The target is an RNA-binding protein from Eubacteriales.

Target sequence: MSFQRGCVVRSTAGRDKGRLLAVTAVTSNGVEVCDGKERKLLRPKIKNPKHLEPTSLRVTQEELAFDSRLRRALRRLEDETASL

Starting nanobody, numbered sequentially along the chain: QVQLVESGGGLVQAGGSLRLSCAASGSISGFEQLGWYRQAPGKERELVAAIILDGLPVYADSVKGRFTISRDNAKNTVYLQMNSLKPEDTAVYYCNFLESIDSPGGFYTPKYWGKGTPVTVSS

All structures and outcomes here are computed from models of the interface, not measured.

## Candidate 1

Ile52→Leu/Leu56→Lys, both in the binder's CDR2, is predicted to boost binding and becomes the running best. Leu52 rests against target Gln61 just as isoleucine did. Leu56 had no lasting partner, whereas Lys56 forms a salt bridge with target Glu62. That charge pair is a plausible source of the gain, though neither edit is tested alone.

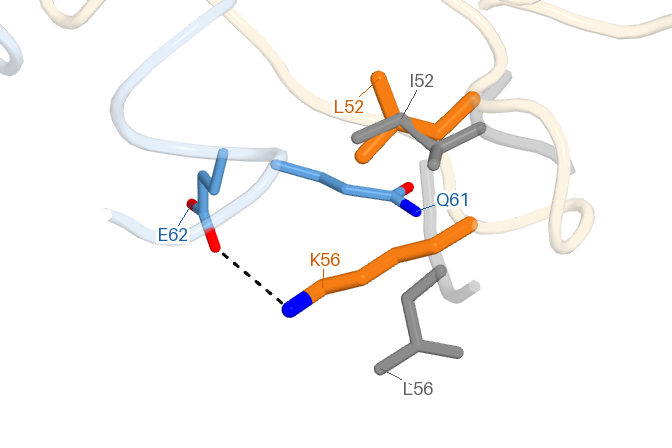
Ile52→Leu/Leu56→Lys beside target Gln61 and Glu62, with old side chains gray, new ones orange and target residues blue. Dashes in these pictures mark polar contacts in a single prediction; only those that persist from model to model count as bonds in the text.

## Candidate 2

Glu32→Asp/Leu53→Gly/Leu98→Ile leaves predicted binding about the same, so the running best stands. Gly53 gains a backbone hydrogen bond to target Gln61 and Ile98 meets target Arg5, while Asp32 only grazes the surface. The pose also shifts, moving binder Thr109 from target Leu42 and Pro44 to Ala25 and Val26. The gains and losses may cancel.

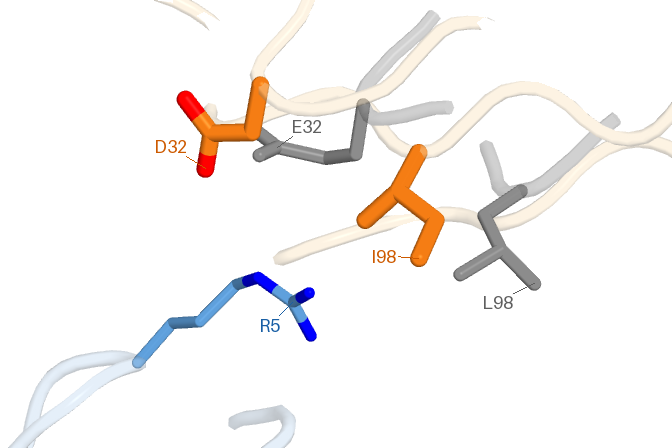
Glu32→Asp and Leu98→Ile around target Arg5.

## Candidate 3

Leu53→Gly/Ser100→Thr/Asp102→Arg makes no real difference to predicted binding and is not kept. Gly53 again bonds to target Gln61 through the backbone, but binder positions 100 and 102 have no stable contact before or after. As the pose shifts, the binder picks up contacts with target Gln4, Arg5 and Glu62, while its Thr109 leaves target Leu42 and Pro44.

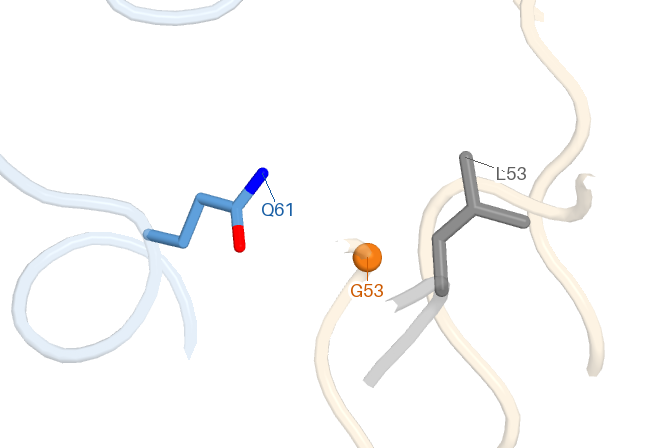
Leu53→Gly next to target Gln61.

## Candidate 4

Val58→Lys/Phe107→Tyr is predicted to bind far worse and is dropped. Val58 lay against target Glu62 and Phe66, while Phe107 only brushed target Glu32. The variant cannot be placed reliably, so its contacts are unknown. A long, charged lysine may be a poor substitute for compact valine beside an aromatic ring, but the tyrosine could contribute too.

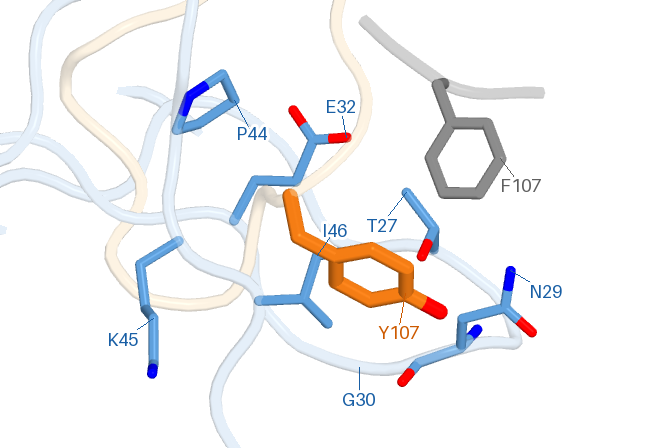
Phe107→Tyr, overlaid on the earlier pose, near target Thr27, Glu32 and Pro44.

## Candidate 5

Gln33→Met/Val58→Trp is predicted to diminish binding sharply, and the running best is unchanged. Again there is no trustworthy pose. Gln33 made only glancing contact with target Arg5, Leu64 and Ala65. Since this candidate and the previous one both remove binder Val58, suspicion falls on that position, where tryptophan may be too bulky.

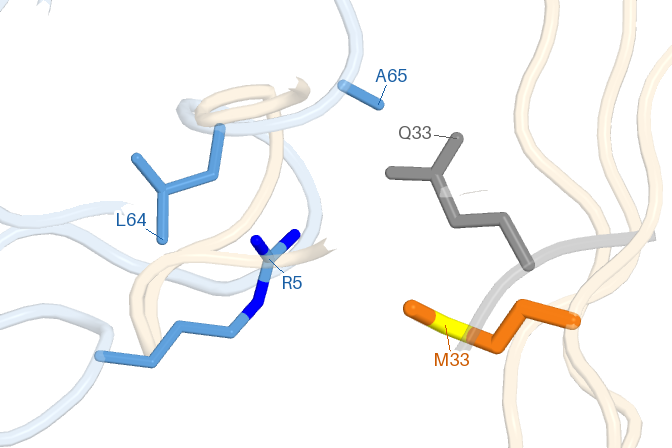
Gln33→Met, overlaid on the earlier pose, with target Arg5, Leu64 and Ala65.

## Candidate 6

With Ile101→Val/Phe107→Pro, predicted binding holds level, and the edits are set aside. The shorter valine loses isoleucine's contact with target Arg5, and proline gives up a faint touch on target Glu32. Neither CDR3 contact seems to matter much in this pose.

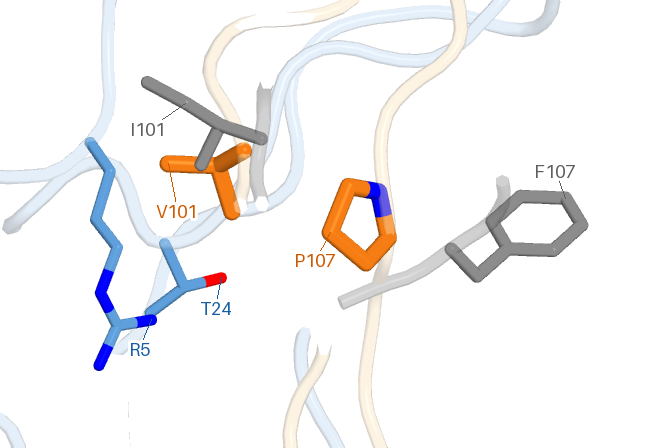
Ile101→Val/Phe107→Pro near target Arg5 and Thr24, with the old binder overlaid on the new pose.

## Candidate 7

Asp54→Glu/Phe107→Thr/Tyr108→Phe is predicted to bind about as well as the running best, which stays. Glu54 just reaches target Gln61, and Thr107 has no regular partner. The ring at binder position 108 moves from target Thr24 and Ala25 to Thr27, which looks like an even trade.

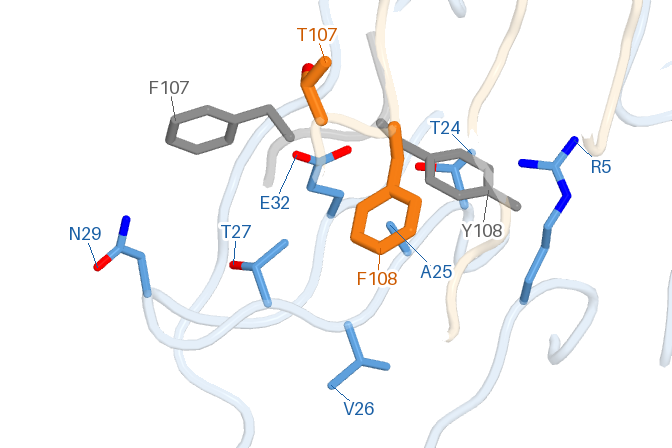
Tyr108→Phe and Phe107→Thr along target Thr24, Ala25, Val26 and Thr27.

## Candidate 8

Asp102→Arg/Gly106→Gln/Pro110→Tyr is predicted to bind better, and all three edits carry forward. Gly106 only skimmed target Thr27, but glutamine supplies a side chain that lies against target Val26. Neither Arg102 nor Tyr110 holds a contact.

The pose shifts too: binder Thr109 leaves target Leu42 and Pro44 for Ala25, binder Leu52 adds target Glu62, and binder Glu32 settles against target Arg5. Replacing a glycine and a proline changes the shapes a loop can take, so the gain may reflect a reseated CDR3 as much as any one contact.

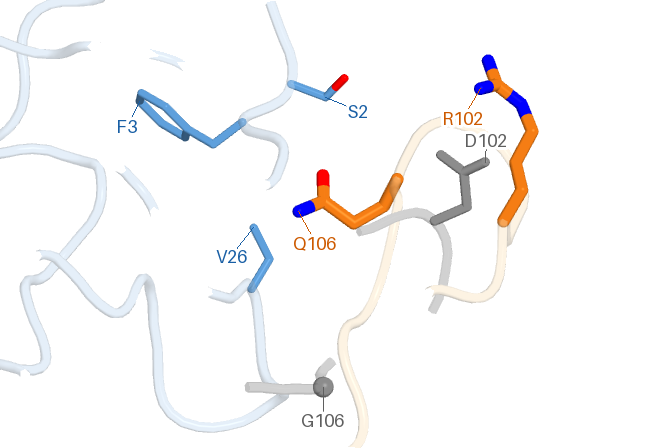
Gly106→Gln and Asp102→Arg near target Ser2, Phe3 and Val26, with the old binder overlaid on the new pose.

## Candidate 9

Tyr59→Gly/Phe107→Val/Thr109→Ser has little effect on predicted binding and is not adopted. Gly59 preserves the backbone hydrogen bond to target Arg69. Ser109 keeps the main-chain pairing with target Val26 and adds a hydrogen bond there, while Val107 loosens the contact with target Gln4. Backbone bonds can survive a change of side chain, which may explain the tolerance.

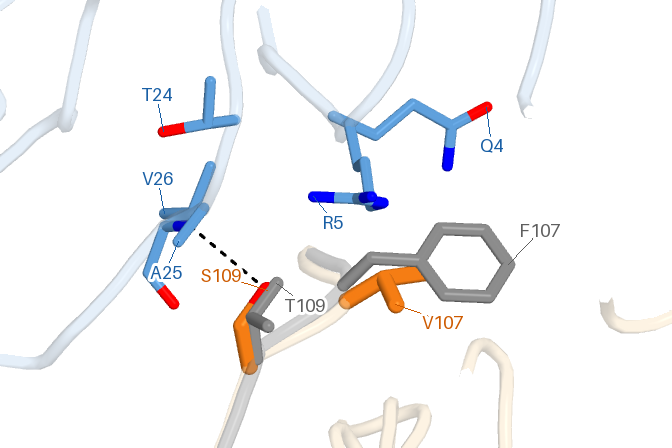
Thr109→Ser and Phe107→Val with target Gln4, Ala25 and Val26.

## Candidate 10

For Glu32→Asp/Gln33→Leu/Phe107→Gly, predicted binding is essentially unchanged, as is the running best. Asp32 still leans on target Arg5, and Leu33 remains peripheral. Removing the Phe107 ring sacrifices its contact with target Gln4, while binder Tyr108 gains target Ser28. That ring appears dispensable.

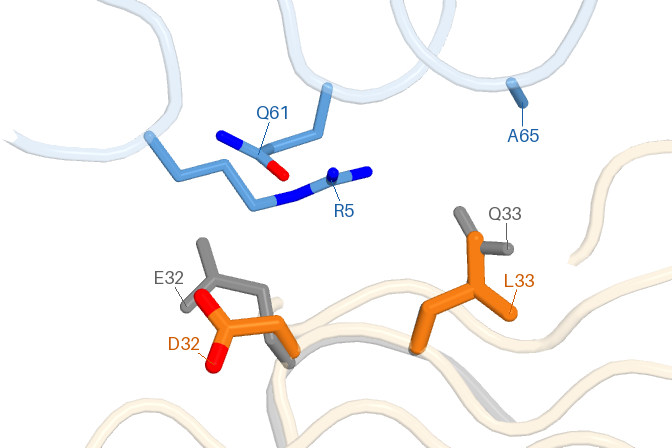
Glu32→Asp and Gln33→Leu near target Arg5, Gln61 and Ala65.

## Candidate 11

Ser29→Asp/Glu32→Asp is predicted to be neutral for binding and is left behind. Binder position 29 stays out of steady contact, and Asp32 meets target Arg5 as glutamate did. The extra negative charge in CDR1 finds no partner.

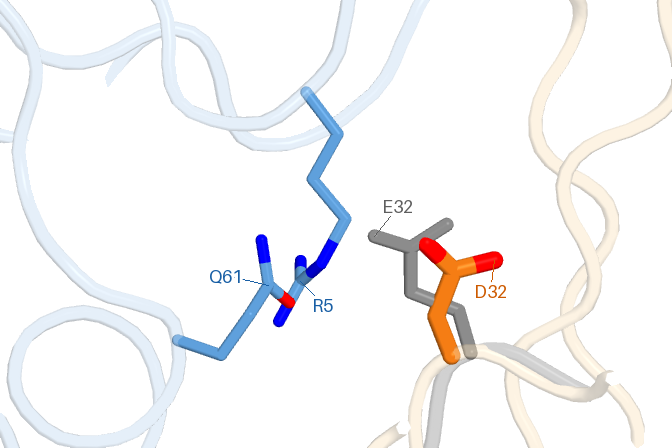
Glu32→Asp beside target Arg5 and Gln61.

## Candidate 12

Val58→Ile/Leu98→Tyr/Thr109→Arg is predicted to diminish binding greatly and is discarded. Ile58 retains valine's contacts with target Glu62 and Phe66, and Tyr98 merely grazes target Leu42. Arg109, however, loses threonine's contact with target Ala25 and its backbone pairing with Val26, ending up against target Arg5. A lost anchor and neighbouring positive charges are the likeliest causes, although the edits are not separated.

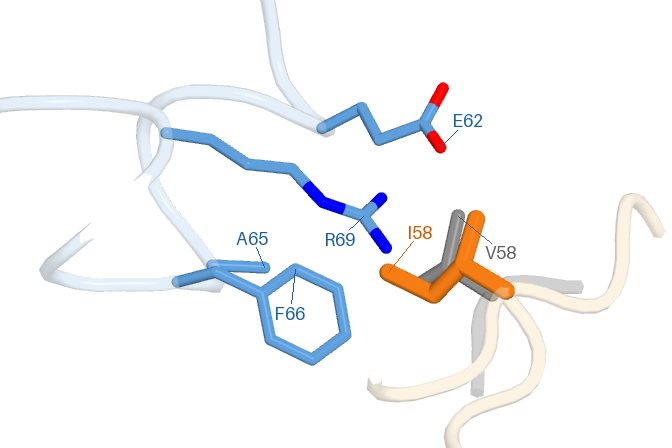
Val58→Ile among target Glu62, Ala65, Phe66 and Arg69.

## Candidate 13

Leu52→Glu/Phe107→Ile is predicted to bind worse, so the running best holds. Glu52 keeps leucine's contact with target Gln61 but loses Glu62, as might be expected of two acidic side chains. Ile107 touches target Gln4 only lightly. Elsewhere, binder Glu44 loses its salt bridge to target Lys40, while binder Glu32 gains one to target Arg5.

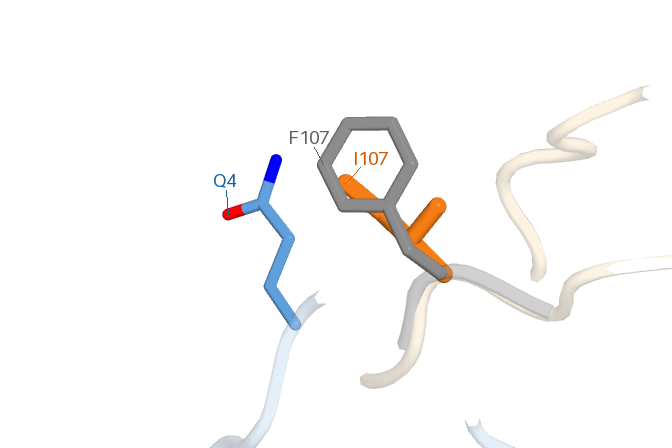
Phe107→Ile next to target Gln4.

## Candidate 14

Leu52→Asn/Tyr59→Met/Lys111→Asp is predicted to bind much worse and goes no further. Without a dependable pose, only the old contacts offer clues. Lys111 formed a salt bridge with target Glu32, so aspartate could turn attraction into repulsion. The smaller, polar Asn52 may also fail to cover target Gln61 and Glu62 as leucine did.

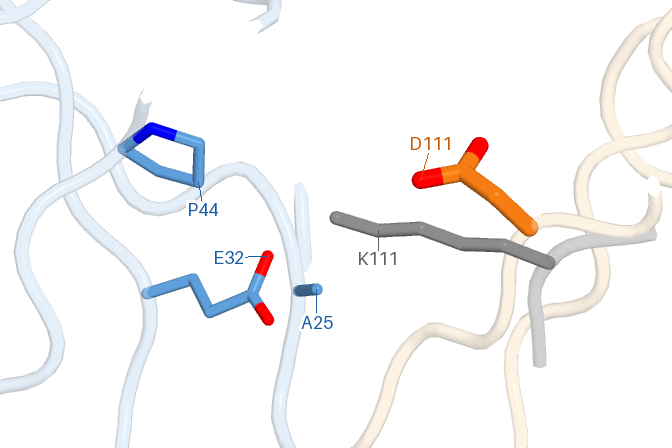
Lys111→Asp, overlaid on the earlier pose, with target Ala25, Glu32 and Pro44.

## Candidate 15

Glu32→Ala/Leu52→Arg/Phe107→Thr is predicted to diminish binding by a wide margin and is rejected. Each edit gives up a target contact: Ala32 loses Arg5, Arg52 loses Glu62 despite the complementary charge, and Thr107 loses Gln4. Since binder position 107 tolerated even glycine, the other two edits are the stronger suspects.

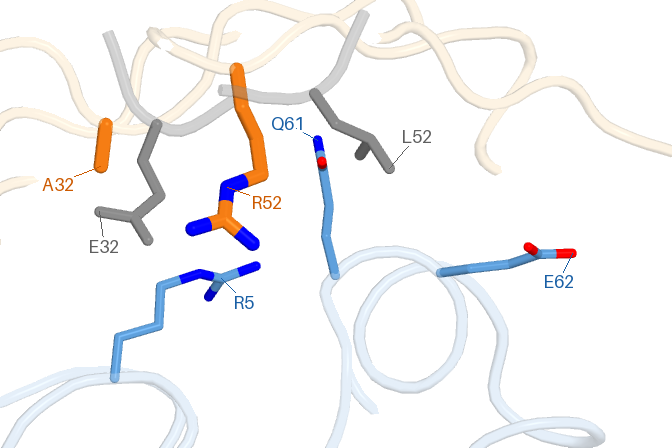
Leu52→Arg and Glu32→Ala with target Arg5, Gln61 and Glu62.

## Candidate 16

With Val58→Arg/Tyr59→Ser/Phe107→Ile, the nanobody is predicted to bind worse, and the edits are dropped. Arg58 keeps valine's contacts and even adds a salt bridge to target Glu62, while Ile107 still meets target Gln4. Ser59 loses the backbone hydrogen bond to target Arg69. The contacts do not clearly explain the decline, though confining a long, charged side chain beside target Phe66 may be costly.

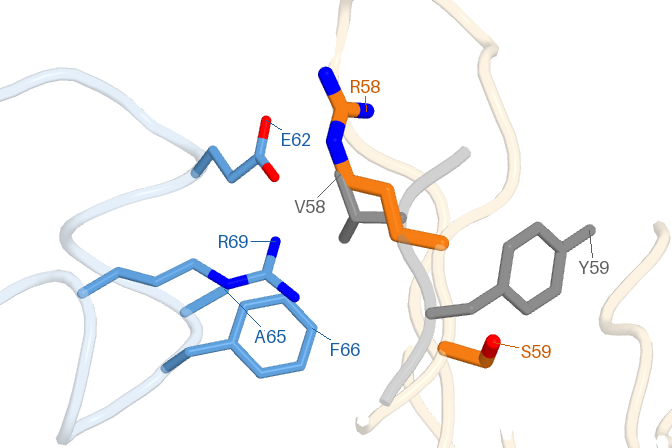
Val58→Arg and Tyr59→Ser facing target Glu62, Ala65, Phe66 and Arg69.

## Candidate 17

Leu53→Gly/Pro57→Thr/Leu98→Ile is predicted to boost binding and gives a new running best. Gly53 makes a backbone hydrogen bond to target Gln61 that leucine lacked. Ile98 firms up the contact with target Arg5, which now also forms a salt bridge with binder Glu32. On the other hand, binder Tyr59 loses its bond to target Arg69, and binder Lys111 nears the like-charged Arg5.

Gly53 and Ile98 brought no gain in candidate 2. The difference could lie in the altered CDR3, in retaining binder Glu32, or in Thr57, which has no stable contact but may free the backbone by replacing proline.

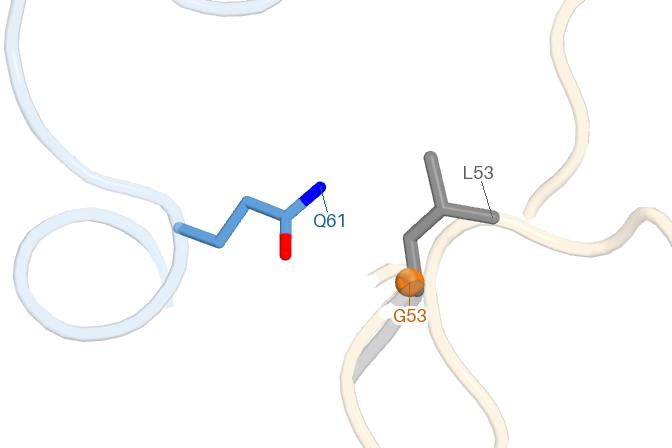
Leu53→Gly beside target Gln61.

## Candidate 18

Leu52→Asn/Gln106→Asn is predicted to diminish binding and is not kept. Asn52 hydrogen-bonds to target Gln61 but loses Glu62, and the bond from binder Gly53 to Gln61 disappears. The shorter Asn106 hardly reaches target Val26. Renewed contacts with target Arg69 apparently do not make up for these losses.

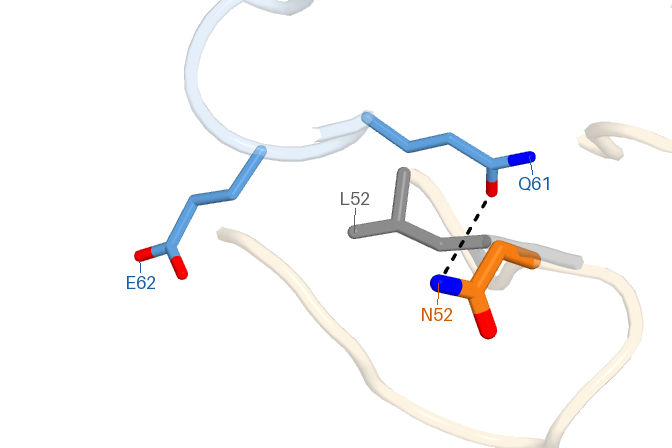
Leu52→Asn with target Gln61 and Glu62.

## What the target wants

The overall best is candidate 17, which includes the edits of candidates 1 and 8 and is predicted to bind far better than the start.

Final sequence: QVQLVESGGGLVQAGGSLRLSCAASGSISGFEQLGWYRQAPGKERELVAAILGDGKTVYADSVKGRFTISRDNAKNTVYLQMNSLKPEDTAVYYCNFIESIRSPGQFYTYKYWGKGTPVTVSS

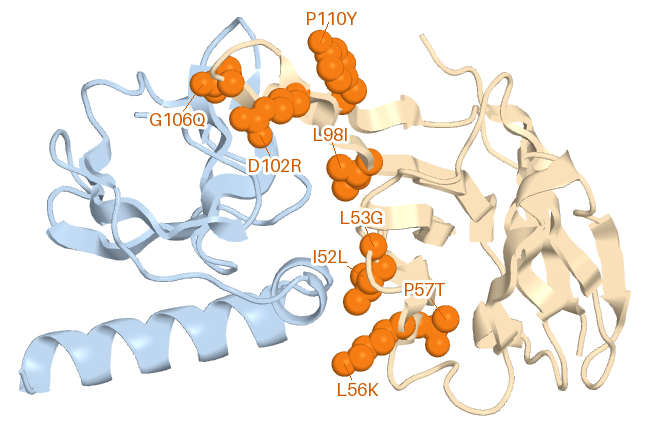
The final complex, with the target pale blue, the binder pale orange and side chains that differ from the start as orange spheres.

Around target Gln61, Glu62 and Phe66, the predictions favor modest hydrophobic side chains in CDR2, namely Leu52 and Val58, with Gly53 and Asp54 making backbone hydrogen bonds to Gln61. Every candidate that replaces Leu52 or Val58 fares worse, although always alongside other edits. Binder Lys56 is retained, but its early salt bridge is not among the final contacts.

Along target Ala25 to Thr27, they favor a small residue such as threonine or serine at binder position 109, pairing with the Val26 backbone, plus the reach of Gln106 and an aromatic ring at 108. Target Arg5 suits an acid at binder position 32, with Ile98 alongside. Binder Lys111 and Glu44 pair with target Glu32 and Lys40, respectively. In the framework, Tyr37, Arg45 and Trp113 surround target Leu42, and Leu47 covers target Ala65 and Phe66, though no edit tests these contacts.

The predictions argue against charged or polar residues at binder position 52, long or bulky ones at 58, arginine at 109 and a reversed charge at 111, whereas 107 is permissive. They also suggest judging any new salt bridge or hydrogen bond by what the rest of the interface gives up for it.